The target was a RidA family protein from Microbacterium.

Target sequence: MDIDIIAPDHESPEEGSFSPAMRAGGWVFTSGQVGERTNGTVPESFPDEVELALDNLESVLAAAGSDLAHVMRIEVILADMSDFAAMNEVYRKRMSAPRPARYTHGSALAPGYRVEFVATAVVVD

Starting nanobody sequence, numbered sequentially along the chain: DVQLQASGGGSVQAGGSLRLSCVASQNIDDFRIMGWYRQVPGSQRERVALITRLYIVYAGSVEGRFTISRDNAKNSIYLQMNNLKPEDSAVYYCRAKGDGEYWGQGTQVTVSS

The two are predicted to dock like this:
Amino acid sequence: MDIDIIAPDHESPEEGSFSPAMRAGGWVFTSGQVGERTNGTVPESFPDEVELALDNLESVLAAAGSDLAHVMRIEVILADMSDFAAMNEVYRKRMSAPRPARYTHGSALAPGYRVEFVATAVVVD
Amino acid sequence: DVQLQASGGGSVQAGGSLRLSCVASQNIDDFRIMGWYRQVPGSQRERVALITRLYIVYAGSVEGRFTISRDNAKNSIYLQMNNLKPEDSAVYYCRAKGDGEYWGQGTQVTVSS
């Protein structure tokens, strides 16, 4: 069984603390995806941060030969659970039915982030 | 309504080069995923190269020979194809995905021995 590591094109796998995704046996496992721009900044509005986090998740899934429609399980971490409804509004727009099995909880995130997504998906490419 | 126009195909001898272009009818900043696929008659379309916000990915058979790039000012993506081989012969399609998914009509690449 081959294990494929998804890494940025400018970085070797041994240089990072984690892989953005791992792929084996038709399955994709992503790391936590946050709403960070390539320059390291986070959108001011929370809905825009959610949108960007899903964009980053979509990007890593595509690199692994999957997409948002083939996510089987998604974990959502919110820095503040009072943001659940706002997250869910963006989420429902971006994730097509039928949507993945989902687990949502509140927890501290690395400074500056308000949402994080973790996905398990099936390969389609 | 998004249109993708692929061009740059043609006939070339093995070892030669071609550059494919795909021009979008709107700003390509709207697309989170763009790429090139190819298809030989009777086979499934296969991914050749993909460019996302964070990653560039190539099929193993073309890595080191093909380079995907994008030019936002021209609303275009490109595929530079070097050291072409007969097995690279196919119809090449560009793809763009944002809120919707769009495909170009394709451009034929033929590599002779």
């Amino acid at each position: 069984m081959d294990i494929d590591i998804i890494a940025p094109d400018h970085e070797s796998p041994e240089e990072g603390s984690f892989s953005p995704a791992m792929r084996a046996g038709g399955w994709v496992f992503t790391s936590g995806q946050v709403g960070e721009r390539t320059n390291g900044t986070v959108p001011e509005s929370f809905p825009d941060e959610v949108e960007l986090a899903l964009d980053n998740l979509e990007s890593v899934l595509a690199a692994a030969g999957s997409d948002l429609a083939h996510v089987m399980r998604i974990e959502v971490i919110l820095a503040d659970m009072s943001d659940f409804a706002a997250m869910n509004e963006v989420y429902r727009k971006r994730m097509s039915a039928p949507r993945p099995a989902r687990y949502t909880h509140g927890s501290a995130l690395a400074p500056g982030y308000r949402v994080e997504f973790v996905a398990t998906a099936v390969v389609v490419d | 309504d998004v249109q993708l126009q692929a061009s740059g195909g043609g006939s070339v001898q093995a070892g030669g080069s071609l550059r494919l272009s795909c021009v979008a009818s709107q700003n390509i900043d709207d697309f989170r995923i763009m790429g090139w696929y190819r298809q030989v008659p009777g086979s499934q379309r296969e991914r050749v190269a993909l460019i996302t916000r964070l990653y560039i990915v190539y099929a193993g058979s073309v890595e080191g020979r093909f380079t995907i790039s994008r030019d936002n000012a021209k609303n275009s993506i490109y595929l530079q194809m070097n050291n072409l081989k007969p097995e690279d012969s196919a119809v090449y399609y560009c793809r763009a995905k944002g809120d919707g998914e769009y495909w170009g009509q394709g451009t034929q690449v033929t590599v002779s021995s």

All structures and binding outcomes here came from computational prediction, and none was measured experimentally.

## Step 1: Positions 32 and 33

In the binder's CDR1, Arg32 was changed to Asn and Ile33 to Arg. Arg32 had formed salt bridges with target Asp55 and Glu58, while Ile33 packed against Glu58 and Ala62.

The variant ranked far lower than the starting design, which remained the reference. No reliable complex was predicted. Removing a charge from an acidic helix surface and placing one in a packing site could each have contributed.

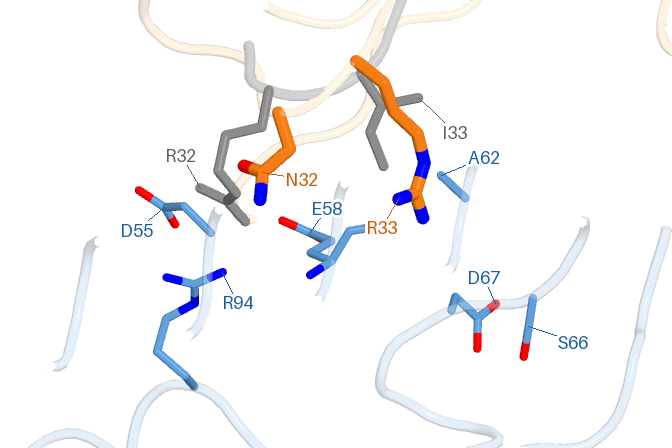
Arg32 to Asn and Ile33 to Arg overlaid on the reference pose, with old side chains gray, new ones orange and target residues, including Asp55, Glu58 and Ala62, blue. Each close-up shows one of several predicted models, with close polar atoms joined by dashes; the text follows the consensus of the predictions, so the two can differ.

## Step 2: Position 54

Leu54 in CDR2 was changed to Ile. The leucine had only grazed target Pro8, Thr38, Asn56 and Ser59.

This substitution was expected to enhance affinity, and the variant became the reference. Ile54 made a backbone-to-backbone hydrogen bond with target Asp9, while binder Thr52 and Arg53 lost their hydrogen bonds to Ser59 and Asn56, respectively. The side chain may have helped indirectly, by settling the CDR2 backbone against the target's loop.

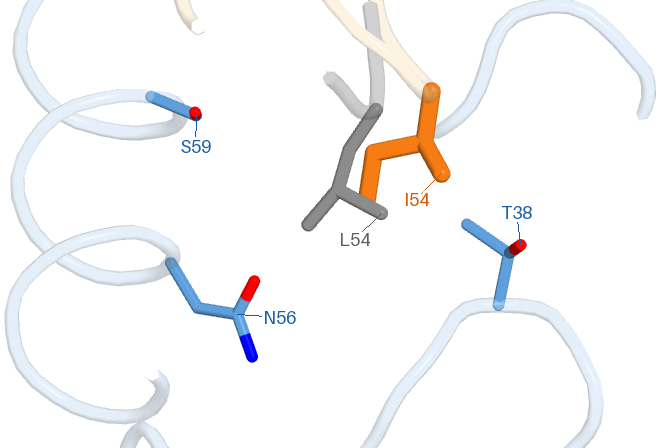
Leu54 to Ile, with target Thr38, Asn56 and Ser59.

## Step 3: Position 32

Binder Arg32, which paired with target Asp55 and Glu58 and lay near the like-charged Arg94, was changed to His.

The predicted loss was large, and the variant had no dependable pose. Histidine is shorter and mostly neutral, so it probably could not replace the salt bridges in this arrangement of the complex.

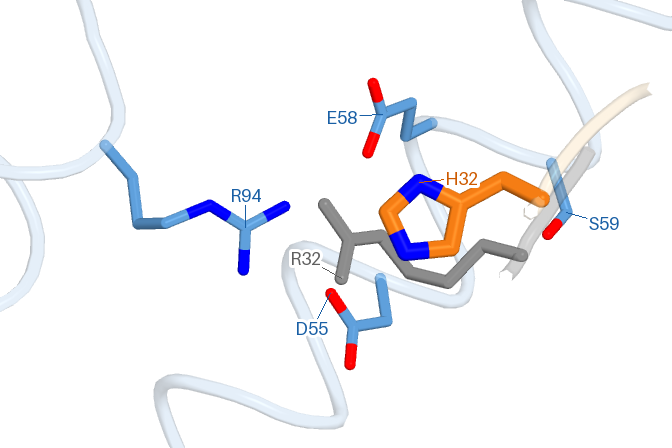
Arg32 to His, with target Asp55, Glu58 and Arg94.

## Step 4: Positions 32 and 55

Binder Arg32 was changed to Ala and Tyr55 to His. The arginine had engaged the target's acidic helix, and the tyrosine, in CDR2, had packed against target Ile6, Ala7, Pro8, Pro20, Ser59, Val60 and Ala63.

Together these were expected to reduce affinity sharply, and no binding mode was clear. Alanine offered no charge, and histidine was a smaller, more polar ring for a largely nonpolar site. Either could have been responsible.

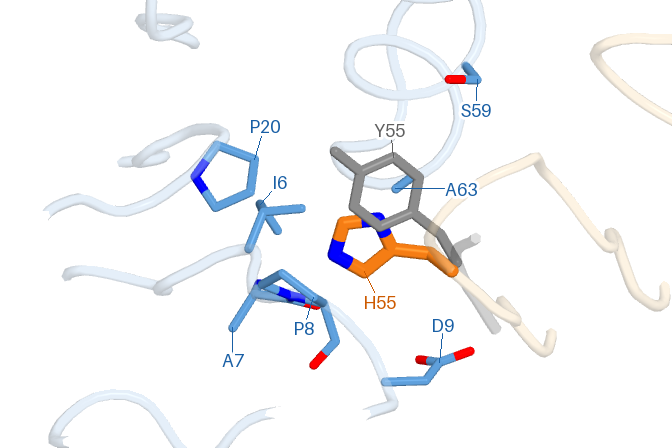
Tyr55 to His, with target Ile6, Pro8, Pro20 and Ala63.

## Step 5: Positions 32 and 97

Binder Arg32 was changed to Thr, and Lys97 in CDR3 to Glu. Both had formed salt bridges with target Glu58, and Arg32 also with Asp55.

The pair ranked far below the reference, without a trustworthy complex. Removing one positive charge and reversing another probably turned attraction to the acidic helix into repulsion.

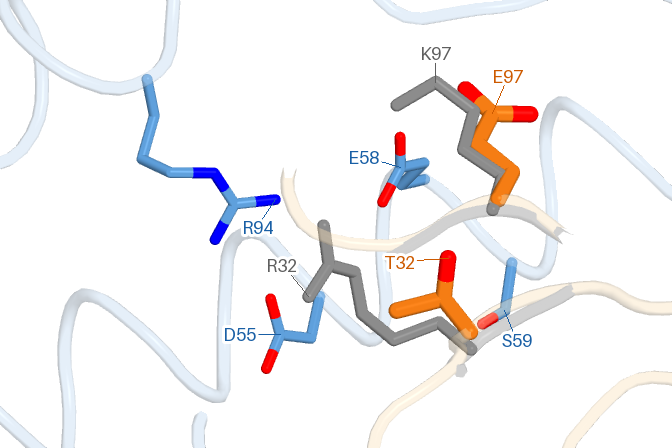
Arg32 to Thr and Lys97 to Glu overlaid on the reference pose, with target Asp55 and Glu58.

## Step 6: Positions 50 and 52

In CDR2, Leu50 was changed to Met and Thr52 to Gly. They had rested against target Ala62 and Ser59, respectively.

A large predicted loss followed, and the binder's placement was uncertain. Glycine removes side-chain packing and loosens a backbone, which was a plausible cause, although methionine's part could not be separated.

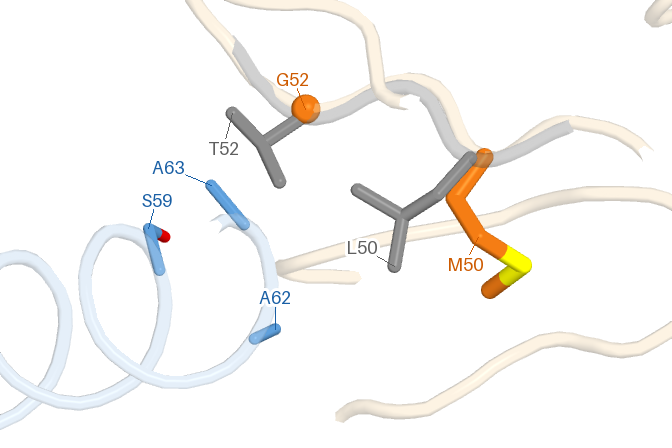
Leu50 to Met and Thr52 to Gly overlaid on the reference pose, with target Ser59, Ala62 and Ala63.

## Step 7: Positions 54 and 97

Binder Ile54 was changed to Arg and Lys97 to Thr. Ile54 had bonded through its backbone to target Asp9, and Lys97 had paired with Glu58.

The variant ranked lower. Arg54 kept the backbone bond and added a salt bridge to target Glu36, but Thr97 scarcely reached Glu58. The new charge pair apparently did not compensate for the one lost on the helix.

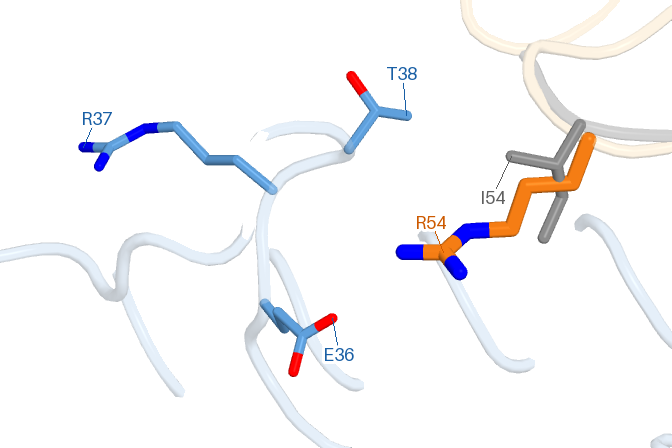
Ile54 to Arg, with target Glu36, Arg37 and Thr38.

## Step 8: Position 32

Binder Arg32, the partner of target Asp55 and Glu58, was changed to Ser.

Affinity was expected to fall steeply, and no convincing pose emerged. Serine can form hydrogen bonds, but it probably lacked the reach and charge to hold these carboxylates.

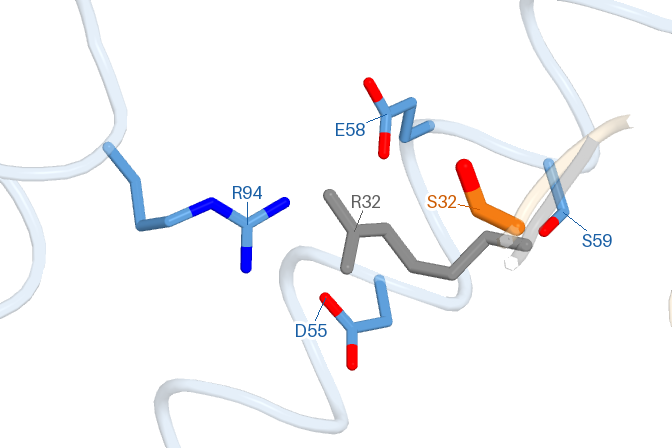
Arg32 to Ser overlaid on the reference pose, with target Asp55, Glu58 and Arg94.

## Step 9: Positions 32 and 54

Binder Arg32 was changed to Lys and Ile54 back to Leu. The former had bridged target Asp55 and Glu58, and the latter had made the backbone bond to Asp9.

This combination ranked much lower and gave no reliable complex. Leu54 had supported a defined pose in the starting design, so lysine probably contributed. Charge alone may have been insufficient here, since lysine lacks arginine's broad hydrogen-bonding group.

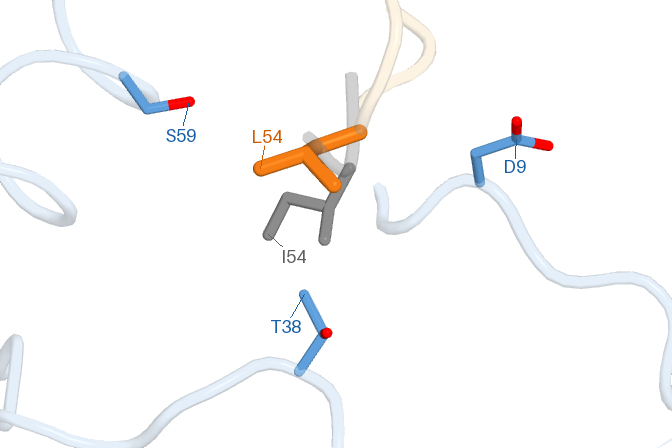
Ile54 to Leu, with target Asp9, Thr38 and Ser59.

## Step 10: Positions 52 and 57

In CDR2, Thr52 was changed to Val and Val57 to Ile. They had packed against target Ser59 and Ala63, respectively.

The result was a large predicted loss, with the pose unresolved. Valine removed a hydroxyl and isoleucine added a carbon. A close fit against the helix may have left little tolerance for even these conservative changes.

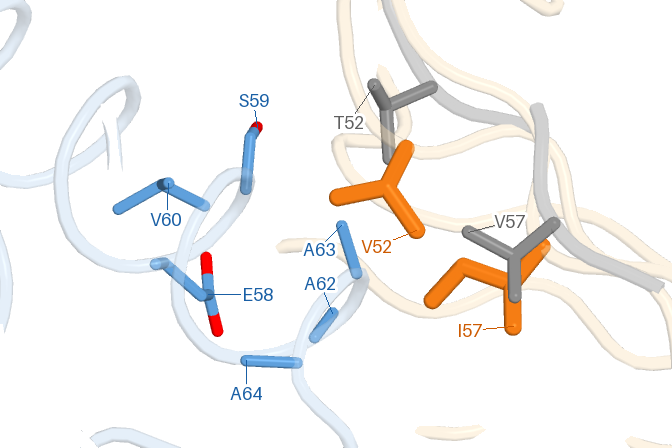
Thr52 to Val and Val57 to Ile overlaid on the reference pose, with target Ser59, Ala62 and Ala63.

## Step 11: Position 52

Binder Thr52, which lay against target Ser59, was changed to Ala.

The substitution was expected to reduce affinity. Ala52 still packed against Ser59, and binder Arg53 regained its hydrogen bond to Asn56, so the contacts did not explain the loss. Threonine may have filled the space or supported the loop better.

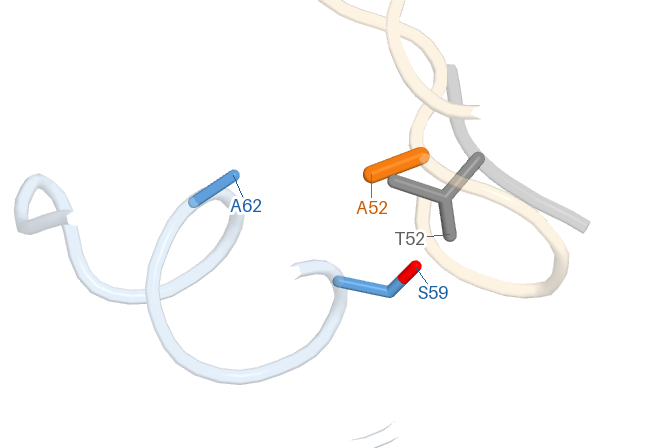
Thr52 to Ala, with target Ser59 and Ala62.

## Step 12: Positions 50 and 56

In CDR2, Leu50 was changed to Met and Ile56 to Thr. Leu50 had packed against target Ala62, and Ile56 against Asp9.

The variant ranked higher and became the reference. Met50 touched both Ser59 and Ala62, while Thr56 hydrogen-bonded to Asp9 through side chain and backbone. A hydroxyl probably suited that acidic residue better than a hydrocarbon did, though neither substitution was tested alone.

The pose also shifted. Binder Arg32 gave up its salt bridge to Glu58, moved away from Arg94 and packed against target Leu52. Binder Ile33 traded Ala62 for Asp55, and Arg47 in the framework settled against Ala62.

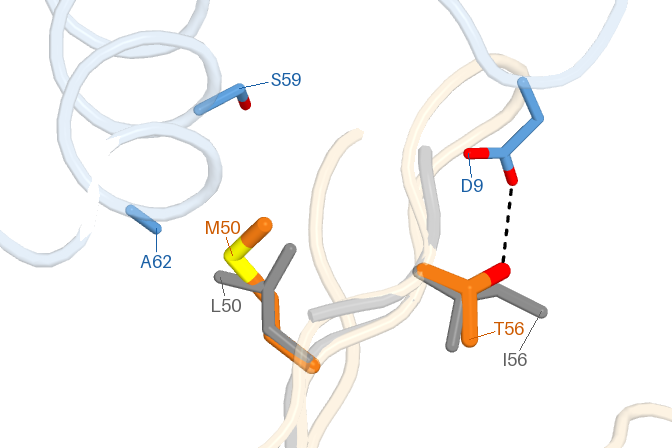
Leu50 to Met and Ile56 to Thr, with the previous binder overlaid on the new pose beside target Asp9, Ser59 and Ala62.

## Step 13: Positions 97 and 101

In CDR3, Lys97 was changed to Ile and Glu101 to Asp. Lys97 by then formed salt bridges with target Glu51 and Asp55, near Arg94, whereas Glu101 had no consistent contact.

This was a predicted loss. Ile97 only brushed Glu58, and Asp101 likewise made no lasting contact. The pose moved again, with binder Arg32 leaving target Leu52 and returning to Glu58. Loss of the lysine's salt bridges was the likelier cause, consistent with step 7.

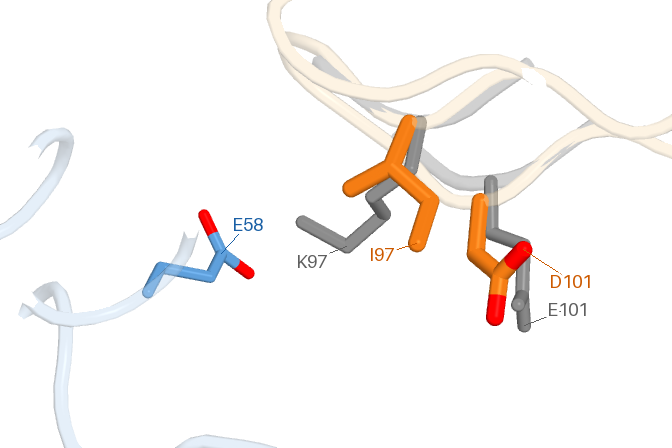
Lys97 to Ile and Glu101 to Asp, with the previous binder overlaid on the new pose beside target Glu58.

## Step 14: Positions 33 and 55

Binder Ile33 was changed to Thr and Tyr55 to Met. Ile33 had packed against target Asp55 and Glu58, and Tyr55 against Pro8, Ser59, Val60 and Ala63.

The design ranked far lower, and its binding mode was uncertain. Threonine offered less nonpolar surface and methionine lacked a flat ring, so packing may have suffered at both sites.

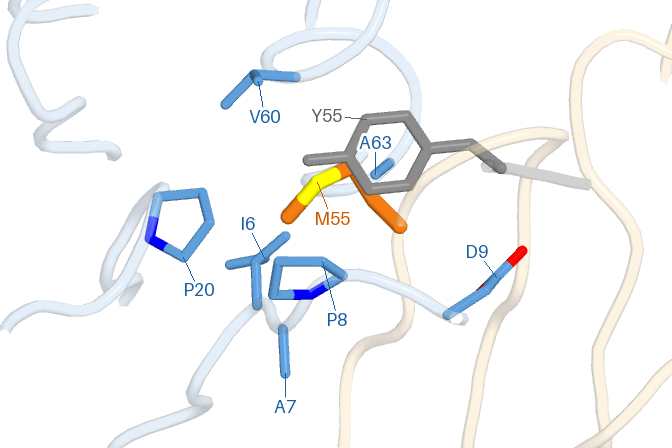
Tyr55 to Met, with target Pro8, Val60 and Ala63.

## Step 15: Positions 56 and 58

In CDR2, Thr56 was changed back to Ile and Tyr58 to Asp. Thr56 had hydrogen-bonded to target Asp9, while Tyr58 had made only marginal contact with Asp125.

These substitutions were expected to reduce affinity greatly, and no dependable complex was found. Isoleucine removed the hydroxyl, but earlier designs had held a pose with it. Asp58 may therefore have contributed, by bringing negative charge toward an acidic target or disturbing the binder's own packing.

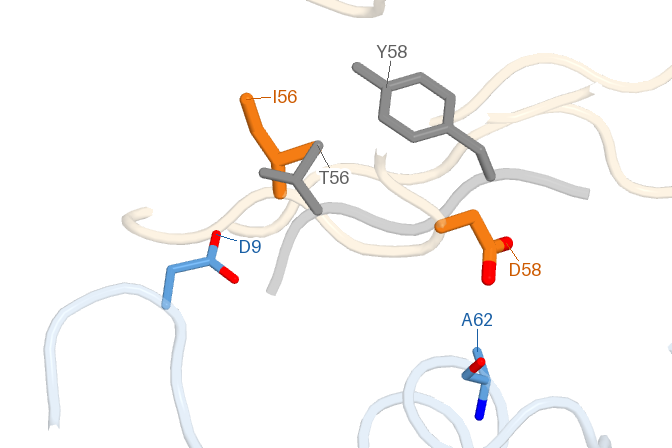
Thr56 to Ile and Tyr58 to Asp overlaid on the reference pose, with target Asp9 and Ala62.

## Step 16: Positions 50 and 98

Binder Met50 was changed to Arg, and Gly98 in CDR3 to Ser. Met50 had covered target Ser59 and Ala62, and Gly98 had lightly touched Asp55.

The predicted loss was severe, leaving no clear pose. Arginine may have buried a charge against an uncharged part of the helix, and serine may have restricted the CDR3 backbone.

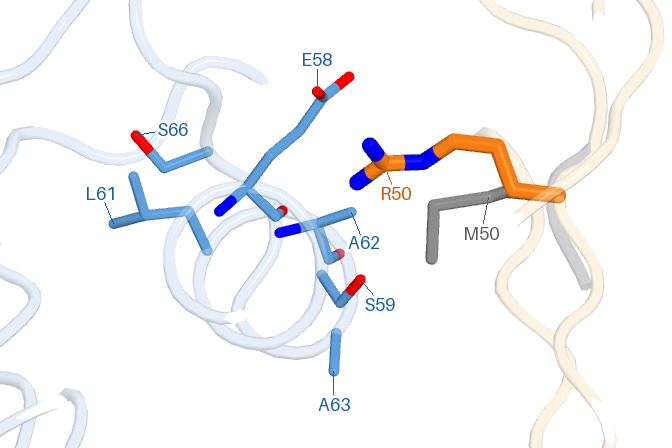
Met50 to Arg overlaid on the reference pose, with target Glu58, Ser59 and Ala62.

## Step 17: Positions 32 and 54

Binder Arg32 was changed to His and Ile54 to Val. Arg32 had packed against target Leu52 and Asp55, forming a salt bridge with the latter. Ile54 had touched Pro8 and bonded through its backbone to Asp9.

The variant ranked higher and became the reference. His32 retained the packing and hydrogen-bonded to Asp55, while Val54 kept the backbone bond but no longer packed against Pro8.

Histidine at this position had brought a large predicted loss in step 3. The shift in step 12 had since freed position 32 from bridging Asp55 and Glu58, which probably allowed a compact polar ring to serve. The gain could not be assigned to either substitution alone.

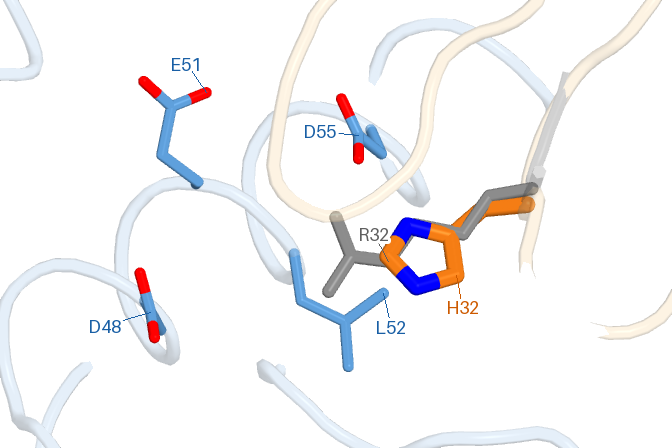
Arg32 to His, with target Glu51, Leu52 and Asp55.

## Step 18: Position 59

Ala59 in CDR2, which had no persistent contact with the target, was changed to Tyr.

The variant ranked far lower. Tyr59 merely skimmed target Ala62. Binder Arg47 lost its packing on Ala62 and its hydrogen bond to the Ser66 backbone, and Ile33 lost contact with Glu58. Arg47 instead paired with Asp67, while binder Val54 and Lys97 gained packing on Pro8 and Glu51, respectively. The bulky ring seemed to have displaced more useful contacts than it created.

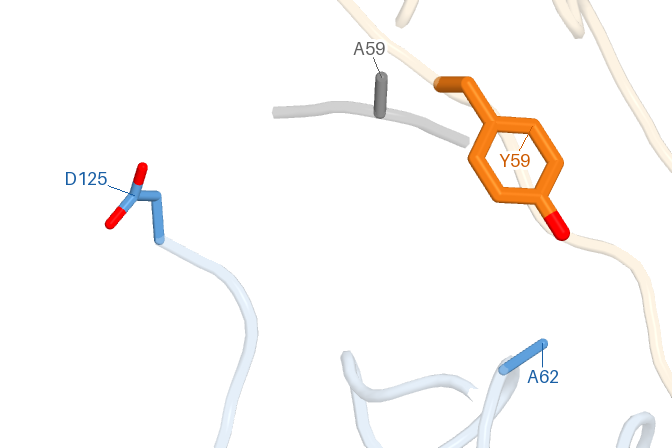
Ala59 to Tyr, with target Ala62 and Asp125.

## Step 19: Positions 33 and 55

Binder Ile33 was changed to Phe and Tyr55 to Val. Ile33 had lain against target Asp55 and Glu58, and Tyr55 against Pro8, Ser59, Val60 and Ala63.

A large predicted loss resulted, with no reliable pose. Phenylalanine may have crowded the helix, and valine was probably too short to fill the tyrosine's site.

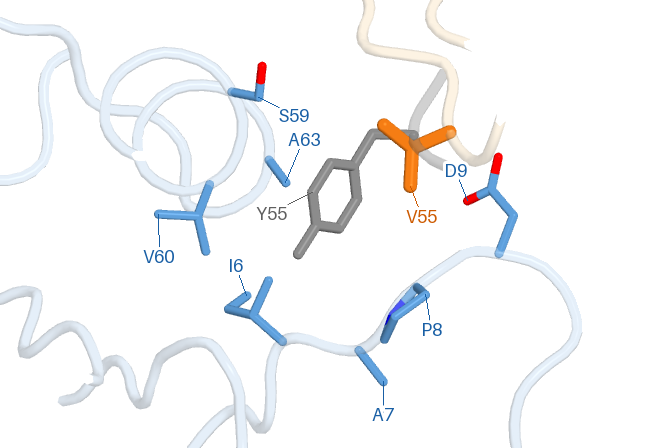
Tyr55 to Val overlaid on the reference pose, with target Pro8, Val60 and Ala63.

## What the predictions favored

The best design came from step 17 and carried Arg32 to His, Leu50 to Met, Leu54 to Val and Ile56 to Thr. It ranked far higher than the starting design, and its interface was predicted with confidence.

Final sequence: DVQLQASGGGSVQAGGSLRLSCVASQNIDDFHIMGWYRQVPGSQRERVAMITRVYTVYAGSVEGRFTISRDNAKNSIYLQMNNLKPEDSAVYYCRAKGDGEYWGQGTQVTVSS

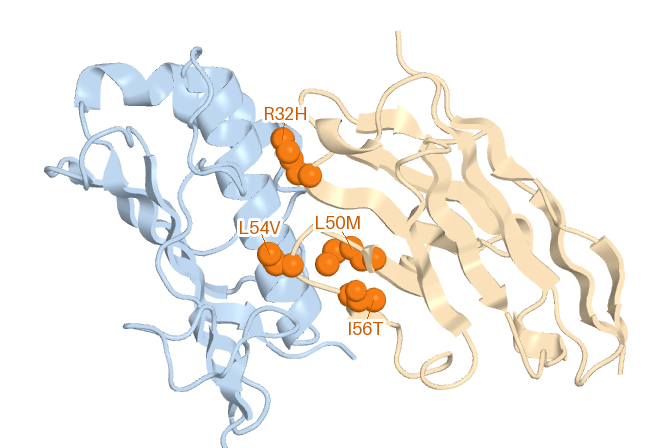
The whole final complex, with the target pale blue, the binder pale orange and side chains that differ from the start as orange spheres.

Along the acidic part of the target's helix, the predictions favored positive charge from CDR3: binder Lys97 paired with Glu51 and Asp55, and Arg95 with Glu58, despite the nearby target Arg94. Binder position 32 needed a substantial polar side chain facing Asp55, with arginine preferred in the early pose and histidine accommodated after the shift. Ile33 supplied packing beside it.

The uncharged stretch from target Ser59 to Ala63 favored close packing by binder Met50, Val57 and the ring of Tyr55, which also reached Pro8. Binder Arg47 held the helix end at Ala62 and Ser66. Target Asp9 was best met by a backbone hydrogen bond from Val54 and a small hydroxyl-bearing residue, Thr56.

The predictions argued against small side chains at binder positions 32 and 52 and a bulky ring at 59. They also disfavored every variant that removed the charge of Lys97 or replaced Ile33 or Tyr55, although those substitutions were only ever tested alongside others.